The target was a helix-turn-helix domain-containing protein from Alphaproteobacteria.

Target sequence: MTLRSNLMTALRHEVKRWNVTQAEAAARLGISQPRLNKLVKGRFNEFRLDTLAELASKAGLTLRMTIAAPKPPPKKKRAAEKTPVAA

Starting antibody Fv, numbered sequentially along each chain: VH: QVQLVQSGAEVKKPGSSVKVSCKASGGTFSEHVYSWVRQAPGQGLEWMGWILLVFRKRNYAQKFQGRVIITADESSNTAYMELNSLKSEDTAVYYCAKGADFEVKPGPGIDGVLLVIWGQGTMVTVSS VL: DIVLTQTPLSLPVSLGDQASISCRSSQSLLDSDGNTNLHWYLQKPGQSPKLLIYKVSNRYSGVPDRFSGSGSGTDFTLKISRVEAEDLGVYFCSQDSESGTTTFGAGTKLELK

Predicted starting complex, target first:
């Protein structure tokens, strides 16, 4: 899970915990209501990482960072070979 | 694959300062923890501190608090470690290291700074 | 500060031997989230340290399965089932505290008899 996705999840949980209208949540975060709606729906690709970090700060979130399992680098594709990706 | 390339060796006099650079290849520089670890000749590893730009967080080992300044420049993908008031005991190889990815959850602090990719090291010699 | 004590400091071996390296912590490394952030690094002669094992027992990418880590609380062990020449060097354990600080053990030099 990417850092952007993790921040989005934390923000969505905090906004849900507030139990207020989207208009009021947007006001607390200093963003528009349409923007807040995108955040609530989990549209993380529409938010820059630095914006999410700033919103987390405005939301008063205290965030703990925990080691993720280190990922191996992607394999190089050979010009003559294509291997289907298993689901 | 990310590589960390550090600045060259330096010879310094006691009382002076040194600033070592650590240039990361690849993107997402601000999303990773960059740590500094030193190793005196024939000795073990000693953690100095780290920086995480996206959250504007820094952490320093108590031993170096007040003498070390760790900074970073996202535009150049470069982390820096400055050590002031140098003494002969500061003669060491200085490494930068890139942390693993992390997960975020509610709660204070940072837990688990794993040093995954290491730079080649920078020898700093402090001679009187 | 948490102190990590490694034993032995020097471990002479023959190729093909099993090797066992101990790391003991001055206090429990089990954190409030149930994590144990105890890691192992290898520094080969003339090289930077490299990650071997993270969170007690997890092998980093590309680390051969002859390396295994175990332990809990204050007592941790790195084992090498059959030492190869490429395994020679200094092994360091490390820990990360909940405050984001790191300490290292003094190192164990694995060397030929």
């Amino acid at each position: 899970m990417t850092l952007r996705s993790n921040l989005m999840t934390a923000l969505r949980h905090e906004v849900k915990r507030w139990n207020v209208t989207q208009a009021e949540a947007a006001a607390r975060l200093g963003i528009s209501q349409p923007r807040l709606n995108k955040l609530v729906k989990g549209r993380f690709n529409e938010f820059r990482l630095d914006t999410l970090a700033e919103l987390a700060s405005k939301a008063g979130l205290t965030l703990r960072m925990t080691i993720a399992a280190p990922k191996p680098p992607p394999k190089k594709k050979r010009a003559a070979e294509k291997t289907p990706v298993a689901a | 694959q990310v590589q960390l390339v550090q600045s060259g060796a330096e010879v310094k006099k006691p009382g002076s300062s040194v600033k070592v650079s650590c240039k990361a290849s690849g993107g997402t520089f601000s999303e990773h923890v960059y740590s500094w670890v030193r190793q005196a000749p024939g000795q073990g590893l000693e953690w100095m501190g780290w920086i995480l730009l996206v959250f504007r967080k820094r952490n320093y080992a108590q031993k170096f608090q007040g003498r070390v300044i760790i900074t970073a420049d996202e535009s150049s993908n470069t982390a820096y470690m400055e050590l002031n008031s140098l003494k002969s005991e500061d003669t060491a190889v200085y490494y930068c290291a890139k942390g693993a990815d992390f997960e975020v959850k509610p709660g204070p602090g940072i837990d688990g700074v794993l040093l995954v990719i290491w730079g080649q090291g920078t020898m700093v010699t402090v001679s009187s | 500060d948490i102190v990590l004590t490694q034993t032995p400091l020097s471990l002479p071996v023959s190729l093909g031997d099993q090797a066992s390296i101990s790391c003991r912590s001055s206090q429990s490394l089990l954190d409030s989230d149930g994590n144990t952030n105890l890691h192992w690094y290898l520094q080969k002669p003339g090289q930077s340290p490299k990650l071997l094992i993270y969170k007690v027992s997890n092998r980093y990418s590309g680390v051969p399965d002859r390396f295994s880590g175990s332990g809990s609380g204050t007592d941790f062990t790195l084992k090498i089932s059959r030492v190869e020449a490429e395994d020679l060097g200094v092994y360091f354990c490390s820990q990360d505290s909940e405050s984001g600080t790191t300490t290292f053990g003094a190192g164990t030099k694995l060397e030929l008899k």

All structures and changes in binding were computed, and none was measured.

The first mutant was VH F55->D / VL E98->K. VH F55, in CDR-H2, lay against target L7, A53 and L63, and VL E98, in CDR-L3, formed a salt bridge with target R64. The mutant came out behind in the prediction and could not be docked reliably. A carboxylate on a greasy patch and a lysine facing an arginine were both plausible causes.

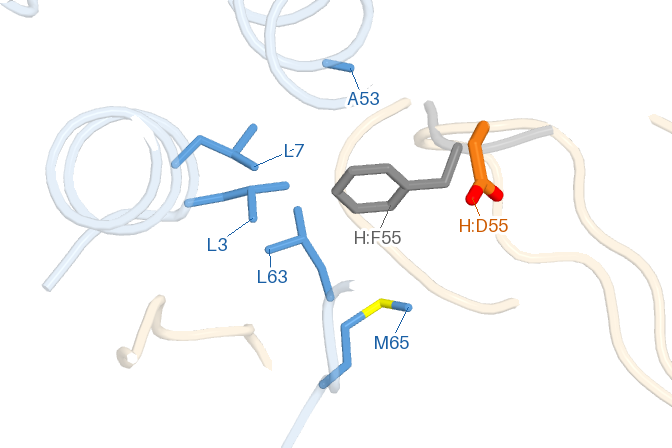
VH F55->D near target L7, A53 and L63, with the old side chain gray, the new one orange and the target blue. Throughout, dashed lines are the polar contacts of just the one model drawn; the discussion ignores those that don't recur across predictions.

VH V54->W / VH V104->L enlarged two valines, one touching target L49 from CDR-H2 and the other touching target L63 from CDR-H3. This was a poorer predicted binder, with an uncertain placement. Both replacements stayed hydrophobic, so crowding at either site seemed the likelier problem.

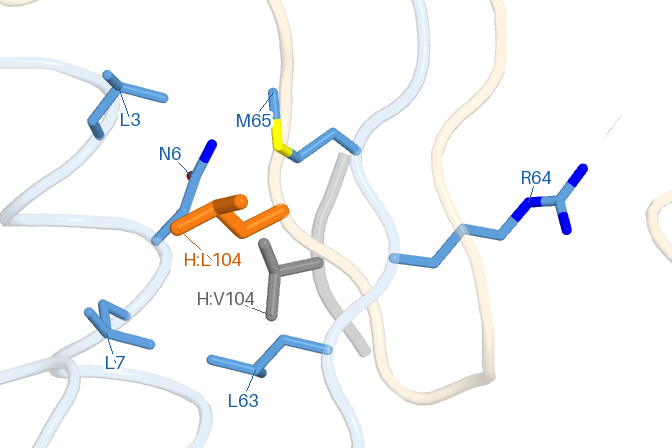
VH V104->L among target L3, N6, L7 and L63.

In VH L52->V / VH K105->Y, the original leucine contacted target M65, while the lysine lay along target R64 and hydrogen-bonded to it backbone to backbone. The predicted effect was strongly negative, and no dependable binding mode emerged. Valine may have been too short to reach the methionine, or the rigid tyrosine ring may have disturbed the backbone pairing.

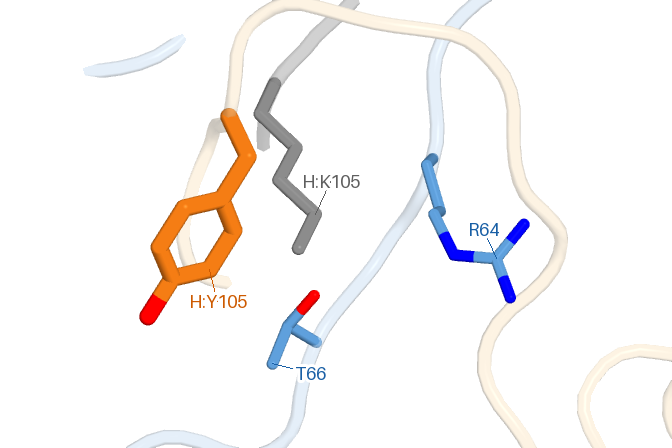
VH K105->Y beside target R64 and T66.

Next came VH D111->V / VL R59->E. VH D111, in CDR-H3, rested against target R64 and paired its backbone with target M65; VL R59, in CDR-L2, had no lasting contact. The mutant came out ahead in the prediction and became the parent sequence. VH V111 kept the backbone bond. The VH V104 backbone gained a hydrogen bond to target N6, VH P106 reached target A10, and VL S32 bonded to target R64, while contacts with target L3 and L63 were lost. Valine favors extended backbone and may have steadied the pairing, though the VL charge reversal could also have contributed.

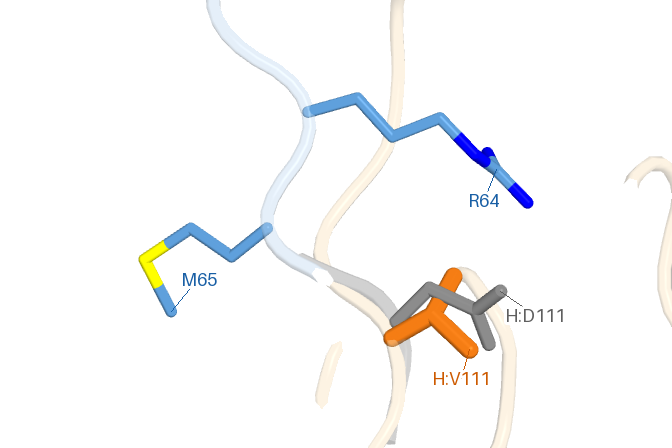
VH D111->V beside target R64 and M65.

VH D101->F / VH G112->M changed an aspartate whose backbone bonded to target A68 and a glycine that grazed target I67. It was a much poorer predicted binder, and its position on the target was unresolved. Either large side chain might have kept CDR-H3 from lying flat along the target strand.

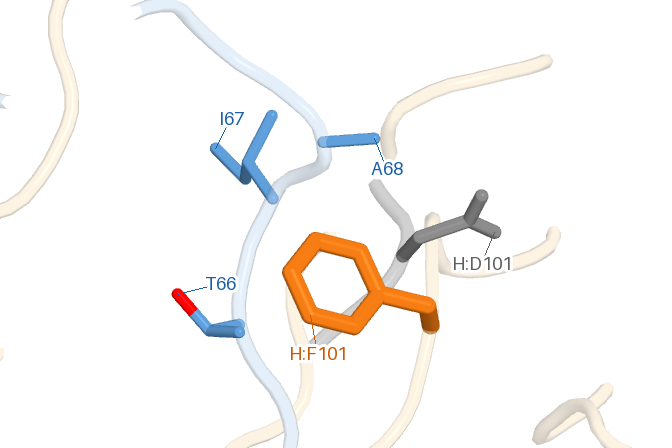
VH D101->F near target T66, I67 and A68.

VH V111->A / VL D33->E altered the backbone partner of target M65 and a CDR-L1 aspartate salt-bridged to target R64. The predicted effect was about neutral, so the parent sequence stayed. Both interactions survived, and VH G109 added a backbone bond to target M65 as VL S32 lost its bond to target R64. Apparently VH 111 did not strictly need valine's branching, and either acid could serve at VL 33.

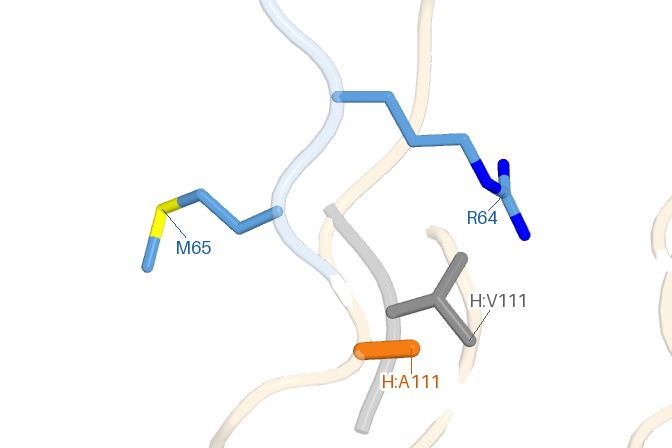
VH V111->A beside target R64 and M65.

VH G107->Y / VH V111->W placed aromatics where the glycine had paired with the backbone of target T62 and R64, and the valine with that of target M65. The mutant fell far behind in the prediction and yielded no trustworthy complex. Such close backbone pairing probably left too little room for one or both rings.

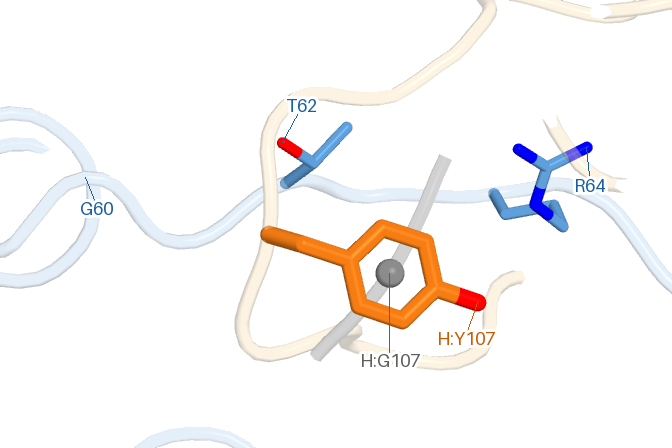
VH G107->Y near target G60, T62 and R64.

In VH F55->P / VH L114->I, the phenylalanine had covered target L7, A53 and L63, and the CDR-H3 leucine had met target I67. The predicted effect was heavily negative. The binder shifted, leaving the proline only brushing target A53 and the isoleucine only brushing target M65 and I67. The backbone bond from VH D101 moved from target A68 to T66. Lost hydrophobic coverage probably let the strand pairing slip.

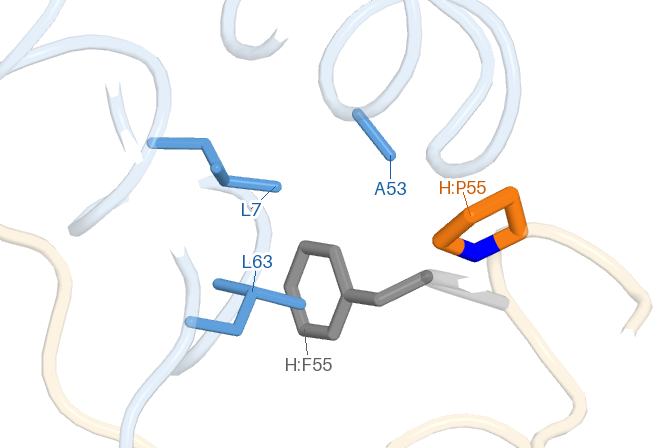
VH F55->P facing target L7, A53 and L63.

VL N37->D / VL Y60->R replaced a CDR-L1 asparagine at the edge of target I67 and a CDR-L2 tyrosine lying against target P70. This made a far poorer predicted binder. Neither new residue held a contact, the binder moved, and VH G107 lost its backbone bond to target R64. Aromatic rings stack well on proline, so removing the tyrosine may have released an anchor; the new charge near the isoleucine was also suspect.

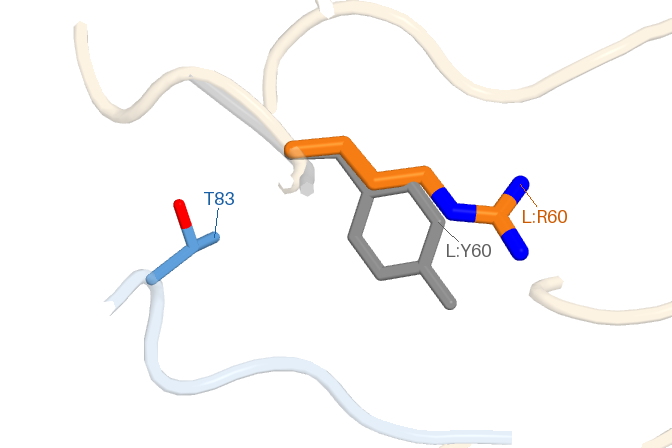
VL Y60->R with target T83.

VH F102->I / VL S99->G changed a CDR-H3 ring touching target L3 and M65 and a CDR-L3 serine with no persistent contact. The predicted effect was positive, and the mutant was adopted as the parent sequence. The isoleucine retained both contacts, VH F55 and VH K57 reached target M65, and VH A100 met target P70. The smaller hydrophobe may have let its neighbors close in, although its effect could not be separated from the glycine's.

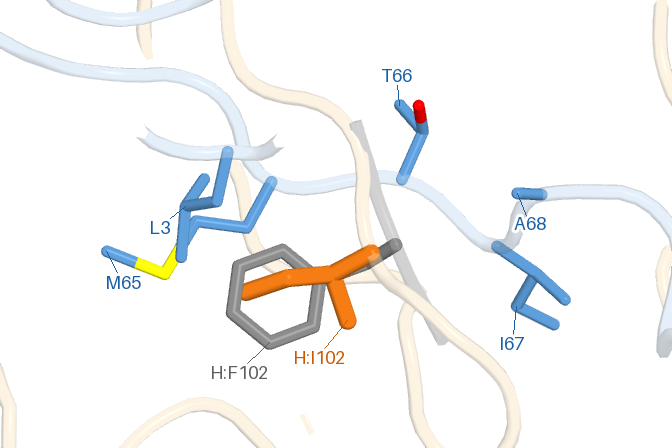
VH F102->I near target L3, M65 and I67.

VH P106->F / VH G109->Y altered the tip of CDR-H3, where the proline touched target A10 and the glycine bonded to the backbone of target M65. The mutant came out well behind in the prediction, with no credible docking. Proline and glycine often shape tight turns, and the aromatics may have distorted this one.

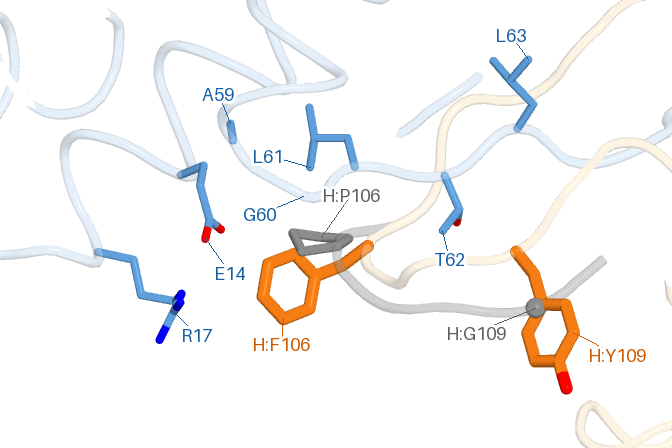
VH P106->F / VH G109->Y near target E14, R17, T62 and L63.

In VH D101->E / VH P108->L, the aspartate had a backbone bond to target A68 and by now a salt bridge to target K71, and the proline's backbone bonded to target R64. The predicted effect was sharply negative. The glutamate paired with target T66 instead and lacked the salt bridge, while the leucine touched target R64 without the hydrogen bond. Keeping the negative charge did not preserve the alignment, though either mutation could have displaced the loop.

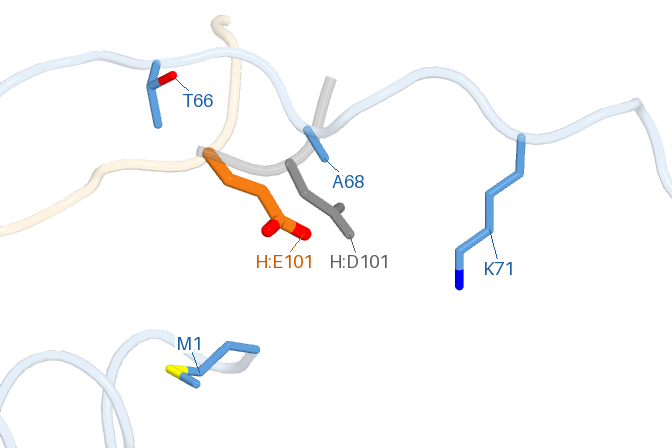
VH D101->E near target T66, A68 and K71.

VH G107->S / VL H39->K replaced the glycine that paired with the backbone of target T62, L63 and R64, and a CDR-L1 histidine skimming target I67. The result was a much poorer predicted binder. The serine kept only the bond to target T62, the lysine made no stable contact, and the salt bridge from VH D101 to target K71 disappeared. Together with the earlier tyrosine, this suggested that VH 107 needed glycine, although neither mutation was tested alone.

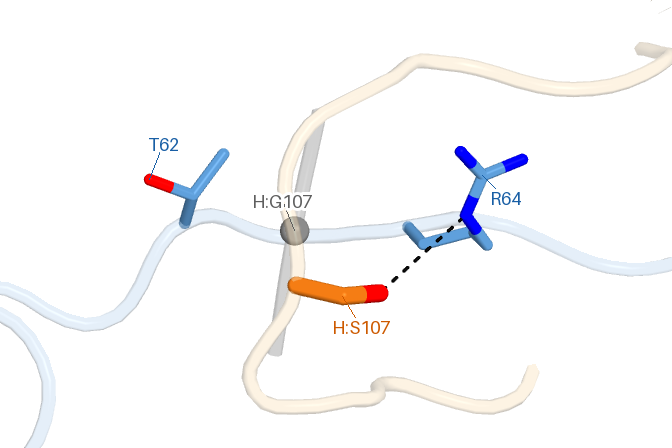
VH G107->S beside target T62 and R64.

VH I102->K / VH V111->Y changed the isoleucine against target L3 and M65 and the valine that paired with target M65 and touched T66. The mutant landed far behind in the prediction, and its placement was unreliable. Lysine would have brought charge to a nonpolar site, and tyrosine, like the earlier tryptophan, may have been too big for VH 111.

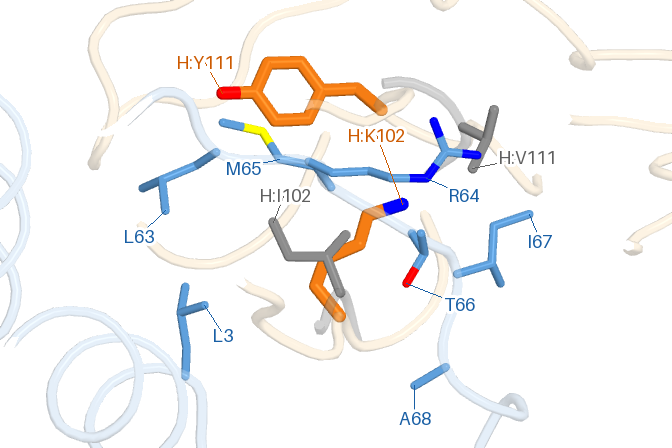
VH I102->K / VH V111->Y near target L3 and the stretch from L63 to A68.

VH A100->L / VH G112->Y enlarged an alanine touching target P70 and a glycine in slight contact with target M65, T66 and I67. The predicted effect was strongly negative. The leucine reached target I67 and P70, and the tyrosine met T66 and I67 and made a backbone bond to M65. However, the binder shifted, VH L52 and VH V104 left target M65, and the salt bridge to target K71 broke. The added bulk seemingly bought local contacts at the expense of the wider fit.

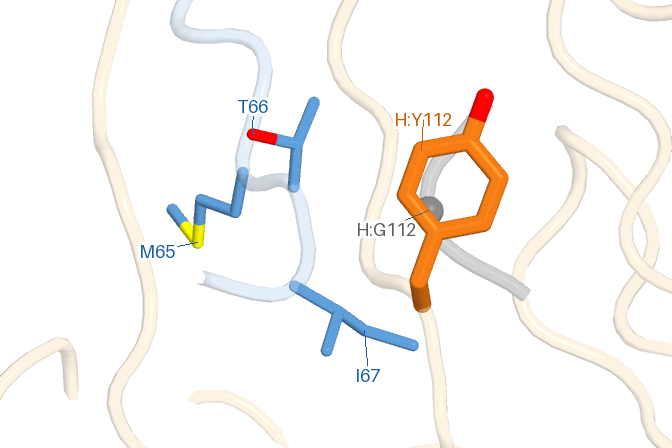
VH G112->Y along target M65, T66 and I67.

VH V33->I / VL D96->T involved a CDR-H1 valine with no regular contact and a CDR-L3 aspartate just reaching target I67. This was a better predicted binder and took over as the parent sequence. Neither new residue held the target directly. VH F55 gained target L3, VH A100 gained target I67, and VH R56 formed a salt bridge with target E54, while VH L52 and VH I102 lost their contacts. The benefit was presumably indirect, perhaps from adjusted loop packing or the removal of a charge near the target isoleucine.

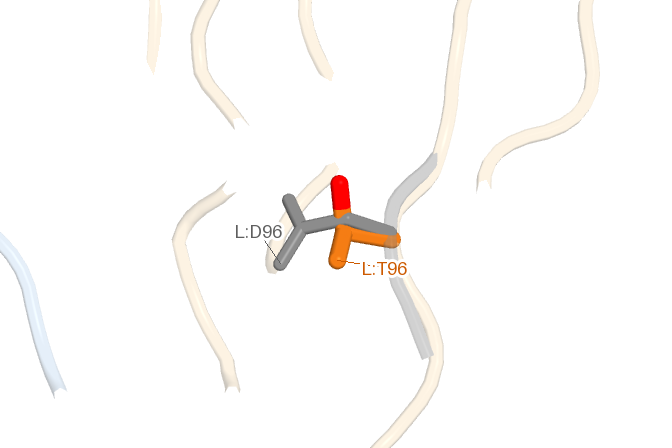
VL D96->T, with no target residue close enough to be drawn.

In VH A100->Y / VH E103->I, the alanine had sat against target I67 and P70, and the glutamate had paired with the backbone of target T66 while touching A68. The mutant came out far behind in the prediction, without a settled binding mode. As with leucine, extra bulk at VH 100 may have been hard to fit, though the isoleucine could not be ruled out.

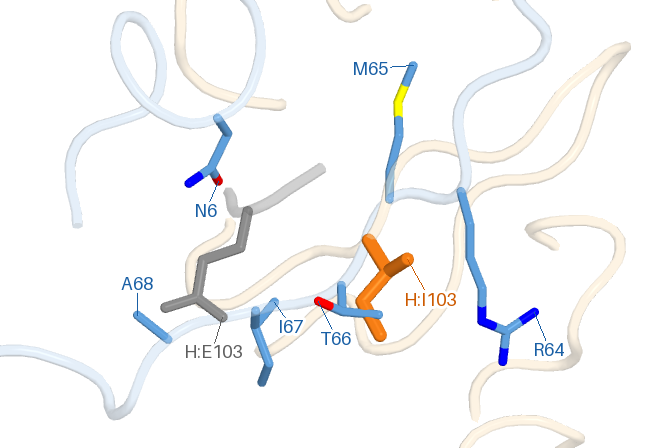
VH E103->I near target T66, I67 and A68.

VH P108->E / VL S32->Y changed two hydrogen-bond partners of target R64, the proline acting through its backbone. Predicted binding was essentially unchanged, and the parent sequence was retained. The glutamate kept the backbone bond and touched target T62, the tyrosine leaned on target R64, and the salt bridge from VH R56 to target E54 was lost. Proline therefore seemed dispensable at VH 108 when the backbone bond survived.

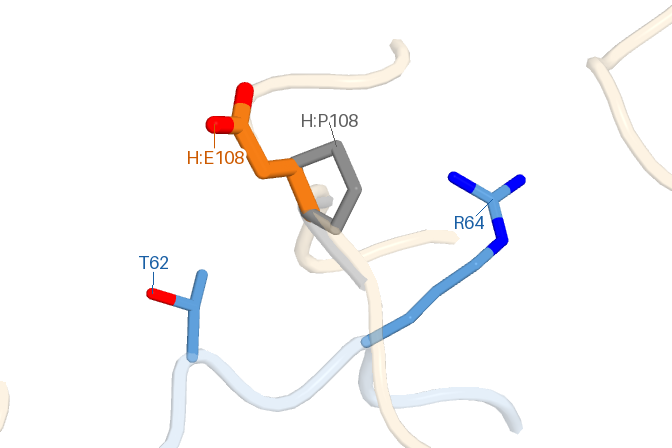
VH P108->E beside target T62 and R64.

The best design carried VH V33->I / VH F102->I / VH D111->V / VL R59->E / VL D96->T / VL S99->G. It was a far better predicted binder than the starting Fv, with a confidently modelled interface.

Final sequence: VH: QVQLVQSGAEVKKPGSSVKVSCKASGGTFSEHIYSWVRQAPGQGLEWMGWILLVFRKRNYAQKFQGRVIITADESSNTAYMELNSLKSEDTAVYYCAKGADIEVKPGPGIVGVLLVIWGQGTMVTVSS VL: DIVLTQTPLSLPVSLGDQASISCRSSQSLLDSDGNTNLHWYLQKPGQSPKLLIYKVSNEYSGVPDRFSGSGSGTDFTLKISRVEAEDLGVYFCSQTSEGGTTTFGAGTKLELK

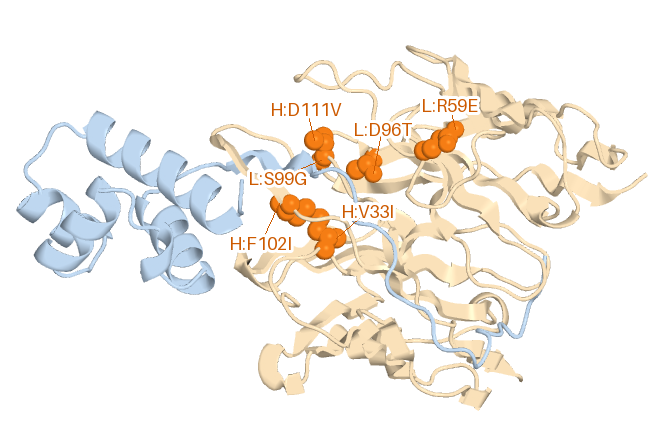
The final complex, with the target pale blue, the binder pale orange and the mutated side chains as orange spheres.

Overall, the predictions favored a CDR-H3 that paired its backbone with target T62 through A68, using VH D101, E103, K105, G107, G109 and V111. That fit appeared to suit glycine at VH 107, 109 and 112, alanine at VH 100, and valine or alanine at VH 111. The nonpolar face formed by target L3, L7, L49, A53, L63 and M65 was best served by phenylalanine at VH 55 and modest hydrophobes at VH 54 and 104. Target R64 was met by acids at VL 31, 33 and 98, target K71 by VH D101, and target P70 by VL Y54 and VL Y60.

Because mutations came in pairs, these preferences remained inferences. The predictions argued against bulky rings along the paired backbone, charges on the nonpolar face, a lysine in place of an acid beside target R64, and stripping the aromatic at VH 55 or VL 60. They favored modest changes around the interface that left the backbone alignment intact.